Antibody Fv variants against a DNA ligase BRCT domain

The target is the BRCT domain of DNA ligase from Francisella tularensis subsp. holarctica.

Target sequence: AYNESFTGKTVVITGSFENYGRTELTQLLKSIGAKVTSSVSKKTDMVICGDNAGSKLTKAQELGVEVILEDNLKDLL

Starting binder, numbered sequentially along its heavy (HC) and light (LC) chains: VH: QVQLVQSGAEVKKPGSSVKVSCKASGGSSSYSELHWVRQAPGQGLEWMGEIDFSDKGADYNQRFKGRVTITADESTSTAYMELSSLRSEDTAVYYCARKDDLPSDDGFAIWGQGTLVTVSS VL: DIVMTQTPLSLSVTPGQPASISCRSSQSLVNSKGDLDVHWYLQKPGQSPQLLIYEASNLFSGVPDRFSGSGSGTDFTLKISRVEAEDVGVYYCMQSIEDPPTFGQGTKLEIK

The predicted pose of the binder on its target:
């Protein structure tokens, strides 16, 4: 189901996901209105974080950017 | 300051593959992404994809889906871009580039010297 | 993908005269924080691109203040107040509001 919580939001994906390929998730988020980018910055609204996340998660935590885990992502989609 | 040094020019036949390396030196690069951008002769710039050294996650421009593979070796601070099934229109200068954590977060502040790949019969 | 359209595609300028380059995007480049996700690069002959202006109007470190940027929404402008010989090359705008980042087709600046 479409969820407008993502419309216009800057979203970064990091780590690996049980239920999605990385490209697949990127295209899904773009299709529901997210602005998907590869780098975490002050403009980032949320980081969607899978397993084994690296420096993008660390930067999100340093900047106070919201982190969404895969289990919670299902609730928002 | 980080410098990006790329491997040398290559001449390839159609249908083959090329692998270009980009080594980051002169600073810390363990936590940063490395991007690949190409430029065909007399043409503009085209983003190909990126890799994050810390988790080896790669993101690709869908225009290259299935033909480009970006990898990284964190121990040598080196990223690789491999393009397969080469065609003459893949003749281009291939650049690696990096964003800076300074005020220009989204701008590509650091560029490699470029690697010319020529694809000809 | 977001299309970035530059005009003019080439520009011939007498040294000391101003130059202006336009970039138009197919979508708004205003991010959710209200900033403009467009950047300008110069590629001098035989060199890699170098960042000039980030986020529409901010001069990157070491860039002379004769360069300036402005714009809103979908229309952006790079200006050089007094062109010097070292400014020769191709200028590109780039959007970073969403992947894939995309570039304009370039504006070649020459000295006449």
């Amino acid at each position: 189901a479409y969820n407008e919580s993502f419309t216009g939001k800057t979203v970064v994906i990091t780590g690996s996901f049980e239920n999605y390929g990385r490209t697949e998730l990127t295209q899904l988020l773009k299709s529901i209105g997210a602005k998907v980018t590869s780098s975490v910055s002050k403009k980032t609204d949320m980081v969607i974080c899978g397993d084994n996340a690296g420096s993008k998660l660390t930067k999100a935590q340093e900047l106070g950017v919201e982190v969404i885990l895969e289990d919670n992502l299902k609730d928002l989609l | 300051q980080v410098q990006l040094v790329q491997s040398g020019a290559e001449v390839k036949k159609p249908g083959s593959s090329v692998k270009v390396s980009c080594k980051a030196s002169g600073g810390s690069s363990s936590y940063s992404e490395l991007h690949w951008v190409r430029q065909a002769p007399g043409q503009g710039l085209e983003w190909m994809g990126e890799i994050d050294f810390s988790d080896k996650g790669a993101d690709y421009n869908q225009r290259f889906k299935g033909r480009v593979t970006i990898t990284a070796d964190e121990s040598t601070s080196t990223a690789y871009m491999e393009l397969s099934s080469l065609r003459s229109e893949d003749t281009a200068v291939y650049y690696c580039a990096r964003k800076d954590d300074l005020p220009s977060d989204d701008g590509f502040a650091i560029w490699g010297q470029g690697t010319l790949v020529t694809v000809s019969s | 993908d977001i299309v970035m359209t530059q005009t003019p595609l080439s520009l011939s300028v007498t040294p000391g005269q101003p130059a202006s380059i336009s970039c138009r995007s197919s979508q708004s480049l205003v991010n959710s924080k209200g900033d403009l996700d467009v950047h300008w690069y110069l590629q001098k002959p035989g060199q890699s691109p170098q960042l000039l202006i980030y986020e529409a109007s901010n001069l990157f470190s070491g860039v002379p203040d004769r360069f300036s940027g402005s714009g809103s929404g979908t229309d952006f402008t790079l200006k050089i107040s007094r062109v010097e010989a070292e400014d020769v090359g191709v200028y590109y705008c780039m959007q970073s509001i969403e992947d894939p980042p995309t570039f304009g087709q370039g504006t070649k600046l020459e000295i006449k």

All structures and effects on binding described here come from computation, not from experiment.

1. What follows from changing HC tyrosine 31 to methionine, glutamate 50 to serine and lysine 99 to threonine? On the target, the original residues respectively hydrogen-bond to Ser55, form a salt bridge with Lys56 and hydrogen-bond to Ser39. Prediction: Affinity is computed to be lower, so the starting design remains the parent. All three interactions disappear, and any of these losses could be responsible.

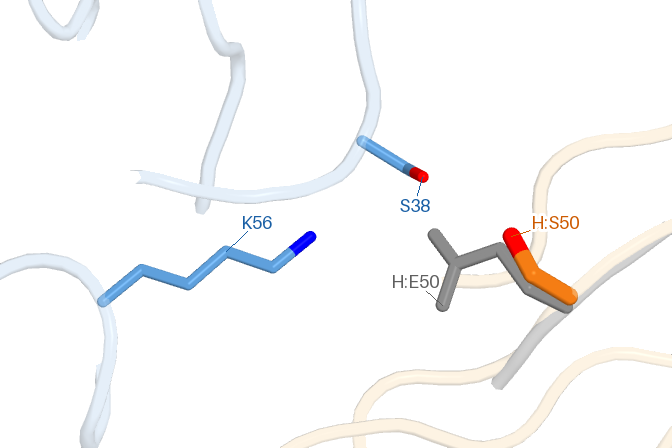
HC glutamate 50 to serine, with the old side chain gray, the new one orange and target Ser38 and Lys56 blue. Throughout, dashed lines are the polar contacts of just the one model drawn; the discussion ignores those that don't recur across predictions.

2. What about HC tyrosine 31 to glycine, LC serine 32 to alanine and LC serine 96 to asparagine? The parent's residues hydrogen-bond to target Ser55, Asp45 and Lys43, respectively. Prediction: This is expected to hurt greatly. No reliable binding pose emerges, so contacts cannot explain why.

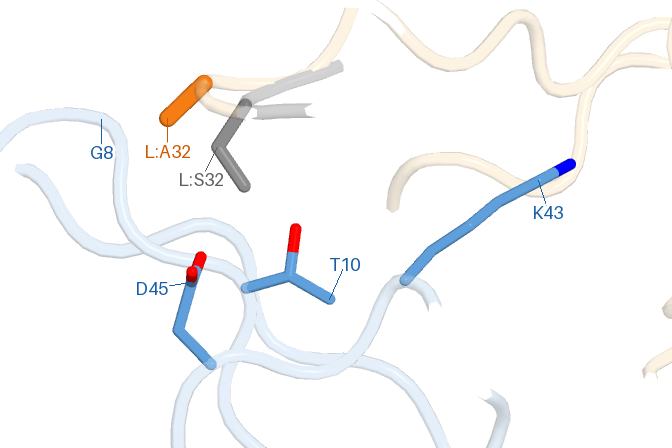
LC serine 32 to alanine, with target Lys43 and Asp45.

3. How does a variant fare with HC glutamate 33 to lysine, glycine 57 to glutamate and aspartate 106 to tyrosine? The first rests against target Ser39 and Lys56, the second grazes Arg22, and the third pairs with Lys43. Predicted contacts are therefore spread over all three HC loops. Prediction: Modelled affinity is lower. The pose shifts, and although HC Glu57 gains salt bridges to target Arg22 and Lys56, those from HC positions 50 and 106 vanish. HC Lys33 also sits near target Lys56, probably repelling it.

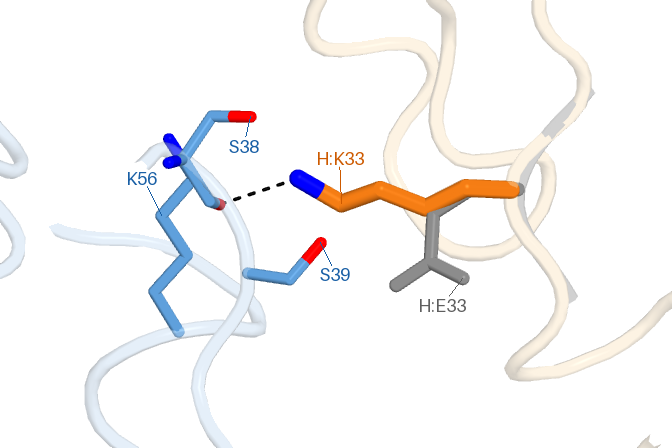
HC glutamate 33 to lysine, with target Ser38, Ser39 and Lys56, the parent overlaid on the variant's pose.

4. What comes of HC lysine 99 to arginine, LC asparagine 31 to aspartate and LC aspartate 37 to asparagine? The lysine bonds to target Ser39, while both LC residues touch target Lys43, the aspartate through a salt bridge. Prediction: The combination is expected to hurt. Contacts largely persist, but the salt bridge becomes a hydrogen bond, which may contribute.

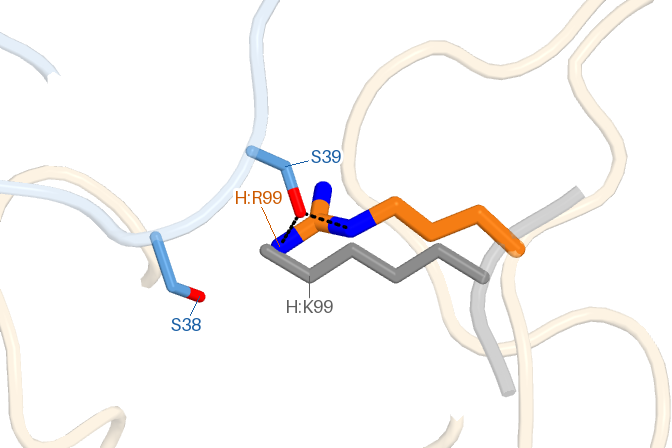
HC lysine 99 to arginine, with target Ser38 and Ser39.

5. What about HC aspartate 59 to arginine, HC aspartate 106 to serine and LC isoleucine 97 to asparagine? The aspartates pair with target Arg22 and Lys43, and the isoleucine brushes target Lys35, Thr37 and Lys43. Prediction: Computed affinity is far lower. The pose is uncertain, but removing two acids and adding a positive charge plausibly suits this basic surface poorly.

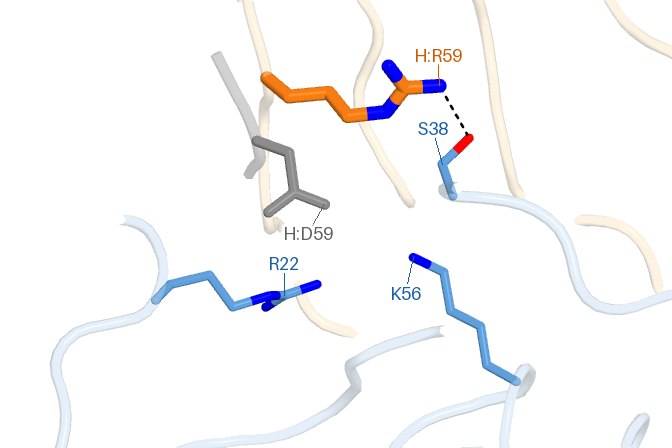
HC aspartate 59 to arginine, with target Arg22, Ser38 and Lys56.

6. What does LC serine 96 to tyrosine do alone? This CDR-L3 residue bonds through its backbone to target Lys43. Prediction: It is expected to hurt. That bond survives, but HC Asp55 loses its bonds to target Thr14 and Gly15, suggesting that the bulky ring disturbs the fit elsewhere.

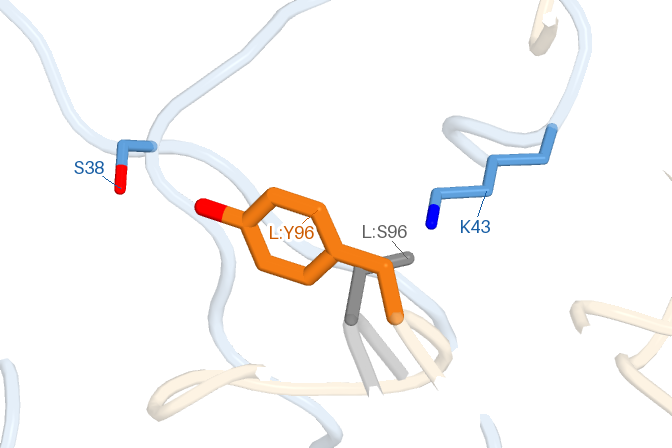
LC serine 96 to tyrosine, with target Ser38 and Lys43.

7. And LC aspartate 37 to glutamine, in CDR-L1? The aspartate forms a salt bridge with target Lys43. Prediction: Modelled affinity is lower. Glutamine merely rests against the lysine, which gains other partners but loses its bond to LC Ser96. The longer, neutral side chain may fit less well.

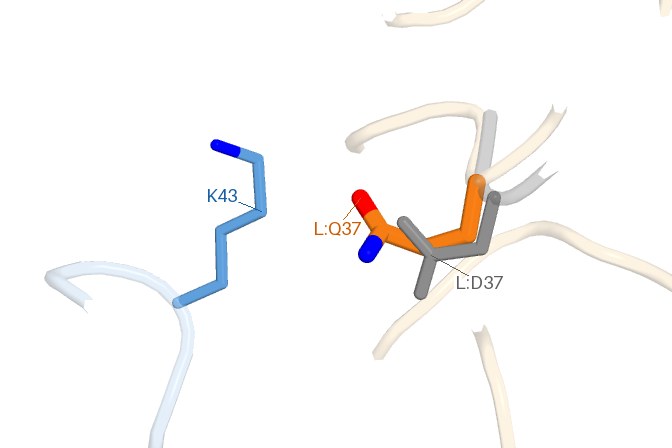
LC aspartate 37 to glutamine, with target Lys43.

8. What happens with LC proline 100 to serine? The proline lightly touches target Lys30. Prediction: The change is expected to hurt badly. There is no dependable pose to interpret, though proline's rigidity may help shape CDR-L3.

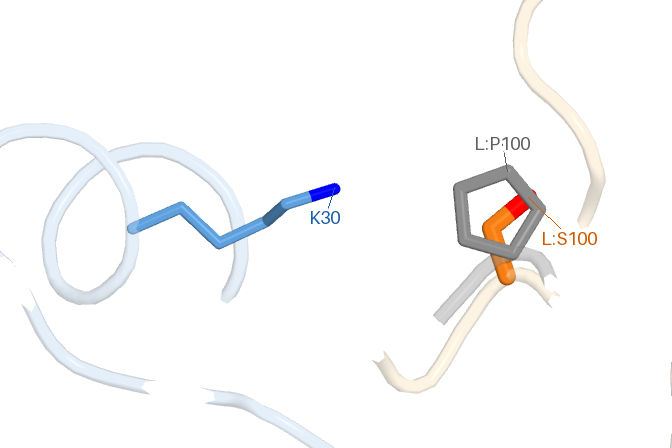
LC proline 100 to serine, with target Lys30, the variant overlaid on the parent's pose.

9. What about LC lysine 33 to aspartate, glutamate 98 to aspartate and aspartate 99 to tyrosine? The first two form salt bridges with target Asp45 and Lys35, and the third bonds to target Lys30, Val36 and Ser38. Prediction: Much lower affinity is expected. The binder cannot be placed reliably, but an acid facing target Asp45 is one possible cause.

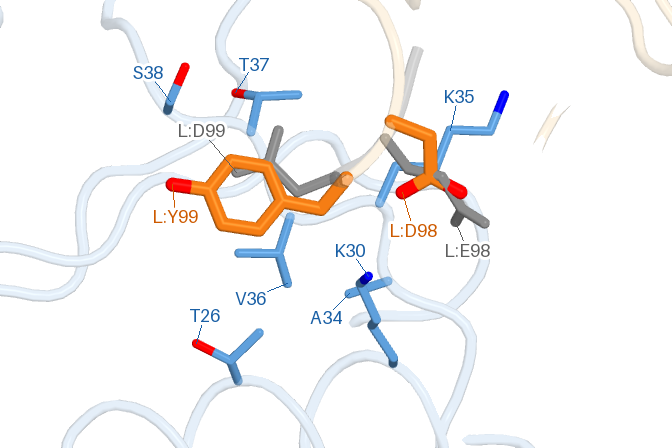
LC aspartate 99 to tyrosine and glutamate 98 to aspartate, with target Lys30, Lys35, Val36 and Ser38.

10. How does HC glycine 57 to isoleucine fare? This CDR-H2 glycine grazes target Arg22. Prediction: It is expected to help, and the variant becomes the parent. Isoleucine lies against target Gly15 and Arg22. The added packing apparently outweighs the loss of hydrogen bonds from HC Asp55 to target Thr14 and Gly15.

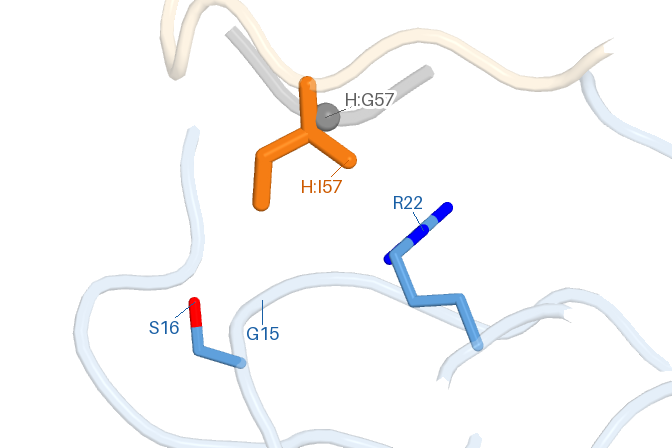
HC glycine 57 to isoleucine, with target Gly15, Ser16 and Arg22.

11. What follows from HC aspartate 55 to asparagine, HC serine 104 to tyrosine and LC aspartate 37 to asparagine? The first now skims the target around Gly15 and Asn52, the second has no lasting contact, and the third pairs with target Lys43. Prediction: Computed affinity is higher, and all three changes carry forward. HC Asn55 bonds to the backbone of target Asn52, HC Tyr104 brushes target Ser41 and Lys42, and LC Asn37 hydrogen-bonds to target Lys43. Since variant 4 also contained LC Asn37, the gain may come from the HC changes, though none is isolated.

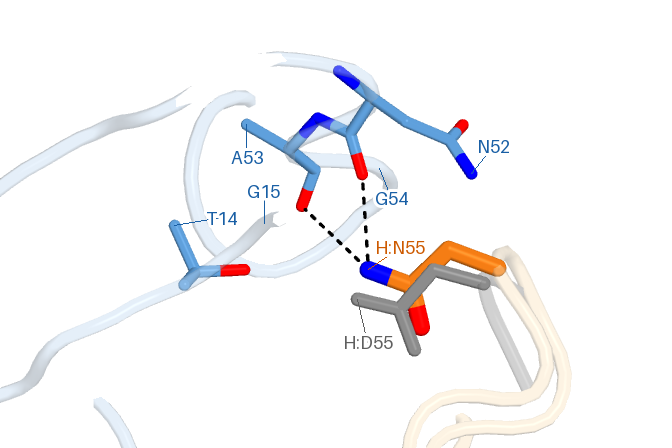
HC aspartate 55 to asparagine, with target Thr14, Gly15 and Asn52.

12. What does LC glutamate 98 to leucine do? In this parent, the glutamate lies against target Lys35. Prediction: It is expected to hurt greatly. Leucine touches target Lys30, Lys35 and Val36, but LC Gln27 loses its bond to that Lys35. Nonpolar packing seems a poor substitute for negative charge beside two lysines.

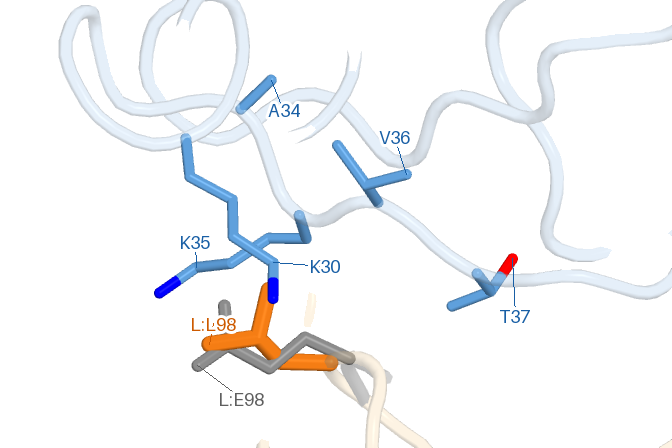
LC glutamate 98 to leucine, with target Lys30, Lys35 and Val36.

13. What about HC histidine 35 to threonine, HC lysine 99 to glutamine and LC serine 32 to alanine? On the target, the histidine grazes Ser38 and Ser39, the lysine bonds to and presses against Ser39, and the serine skims Gly8 and Asp45. Prediction: Lower affinity is expected. HC Gln99 keeps the hydrogen bond without the packing, and HC Glu33 lets go of target Ser39. A looser hold on that serine may be the cost.

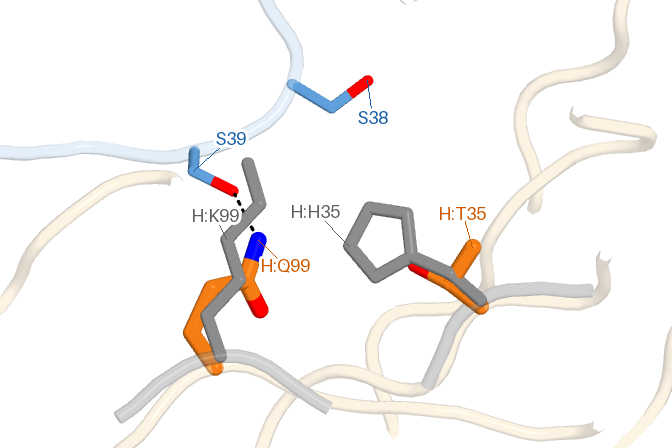
HC lysine 99 to glutamine and histidine 35 to threonine, with target Ser38 and Ser39.

14. What comes of LC lysine 33 to tyrosine, aspartate 35 to glutamine and aspartate 99 to histidine? The first pairs with target Asp45 and bonds to nearby backbone, the second touches target Lys43, and the third holds target Lys30 and Val36 through Ser38. Prediction: Modelled affinity is far lower. LC Gln35 and His99 keep similar contacts, whereas LC Tyr33 offers only packing. The lost salt bridge and backbone bonds are likely causes, as is removing two acids near target lysines.

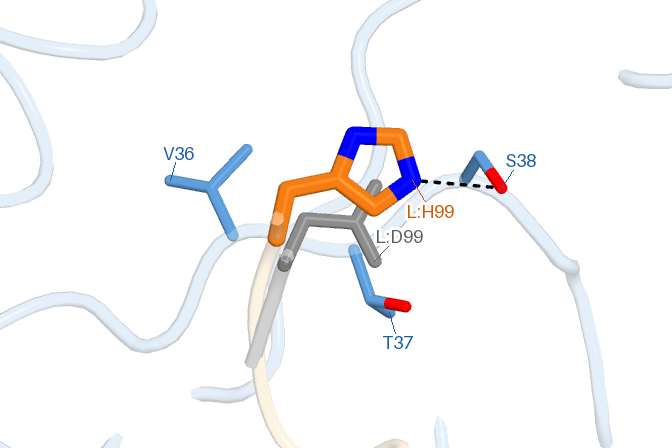
LC aspartate 99 to histidine, with target Val36, Thr37 and Ser38.

15. What happens with HC aspartate 52 to glutamate, phenylalanine 53 to alanine and tyrosine 104 to tryptophan? The aspartate rests on target Lys56, the phenylalanine has no stable contact, and the tyrosine brushes target Ser41 and Lys42. Prediction: The set is expected to help, and this becomes the parent. HC Glu52 bonds to target Thr14 and the backbone of Gly54, Ser55 and Lys56. HC Ala53 grazes target Ser55, and HC Trp104 lies against target Lys42. Glutamate's extra reach may bring its charge to the backbone amides where a helix begins, although the three changes cannot be separated.

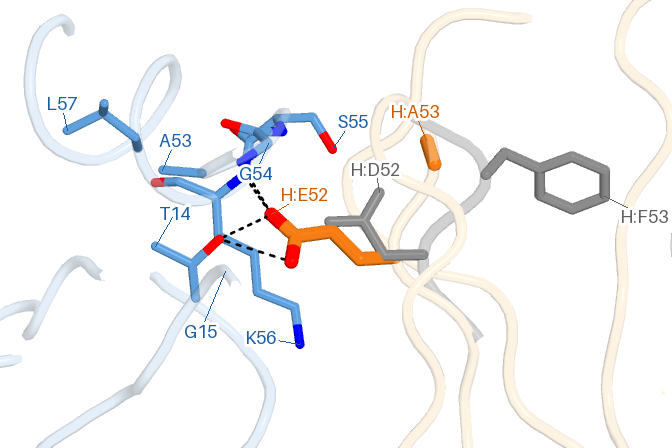
HC aspartate 52 to glutamate and phenylalanine 53 to alanine, with target Thr14, Gly54, Ser55 and Lys56.

16. What about HC serine 32 to aspartate, HC aspartate 100 to tyrosine and LC asparagine 31 to glycine? The serine's backbone bonds to target Ser55, the aspartate grazes target Lys59, and the asparagine skims target Thr10 and Lys43. Prediction: Computed affinity is essentially unchanged, and the parent stays. The new residues make little contact, but HC Asp106 replaces HC Asp105 in pairing with target Lys43, so gains and losses may cancel.

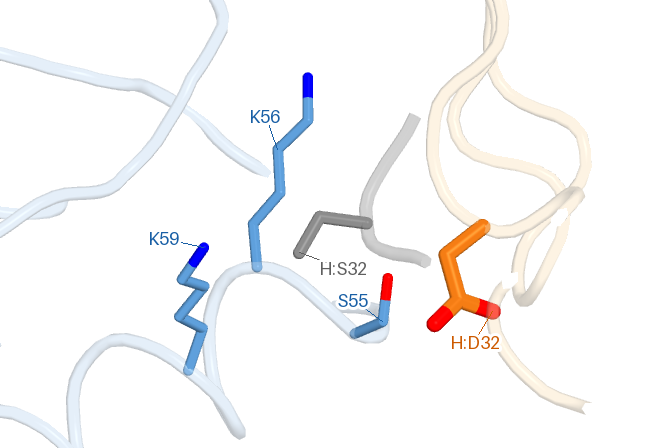
HC serine 32 to aspartate, with target Ser55, Lys56 and Lys59.

17. How does a variant fare with HC serine 32 to leucine, serine 54 to leucine and aspartate 105 to tryptophan? Both serines bond to target Ser55, and the aspartate pairs with target Lys43. Prediction: This is expected to hurt severely. Those bonds give way to packing against target Gly54 and glancing contacts, and HC Asp101 loses its salt bridge to target Lys59. Bulky nonpolar groups probably cannot replace these polar links.

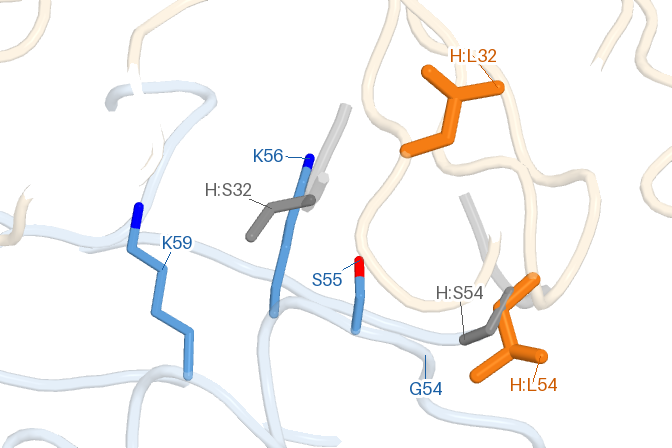
HC serines 54 and 32 to leucine, with target Gly54, Ser55 and Lys59.

The best design is variant 15, with predicted affinity far higher than the start. It carries HC Glu52, Ala53, Asn55, Ile57 and Trp104, plus LC Asn37.

Its sequence: VH: QVQLVQSGAEVKKPGSSVKVSCKASGGSSSYSELHWVRQAPGQGLEWMGEIEASNKIADYNQRFKGRVTITADESTSTAYMELSSLRSEDTAVYYCARKDDLPWDDGFAIWGQGTLVTVSS VL: DIVMTQTPLSLSVTPGQPASISCRSSQSLVNSKGDLNVHWYLQKPGQSPQLLIYEASNLFSGVPDRFSGSGSGTDFTLKISRVEAEDVGVYYCMQSIEDPPTFGQGTKLEIK

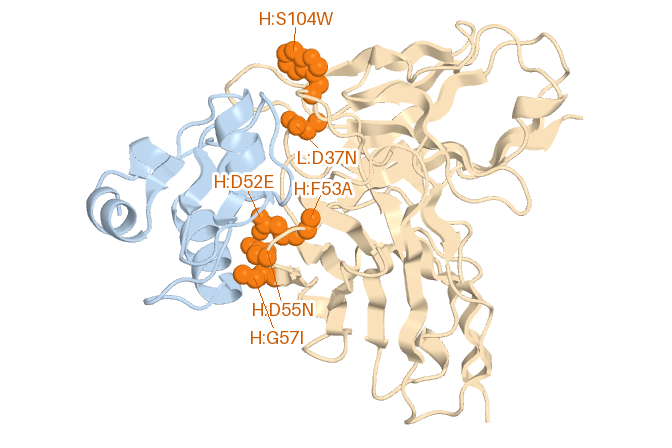
The final complex, with the target pale blue, the binder pale orange and side chains differing from the start as orange spheres.

The predictions favor acids facing the target's basic residues: HC Glu50 at Lys56, HC Asp59 at Arg22, HC Asp101 at Lys59, HC Asp105 at Lys43 and LC Glu98 at Lys35. They also favor keeping LC Lys33 opposite target Asp45, HC Glu33 and Lys99 at target Ser39, and LC Asp99 along target Val36 to Ser38.

Nonpolar packing from HC Ile57 is the only gain shown by a single change. Hydrogen bonding from HC Glu52, HC Asn55 and LC Asn37, and an aromatic ring at HC position 104, are favored within combinations. The predictions argue against bulk at LC Ser96, glutamine at LC position 37, losing LC Pro100, placing like charges together, and trading charged or hydrogen-bonding contacts for hydrophobic ones.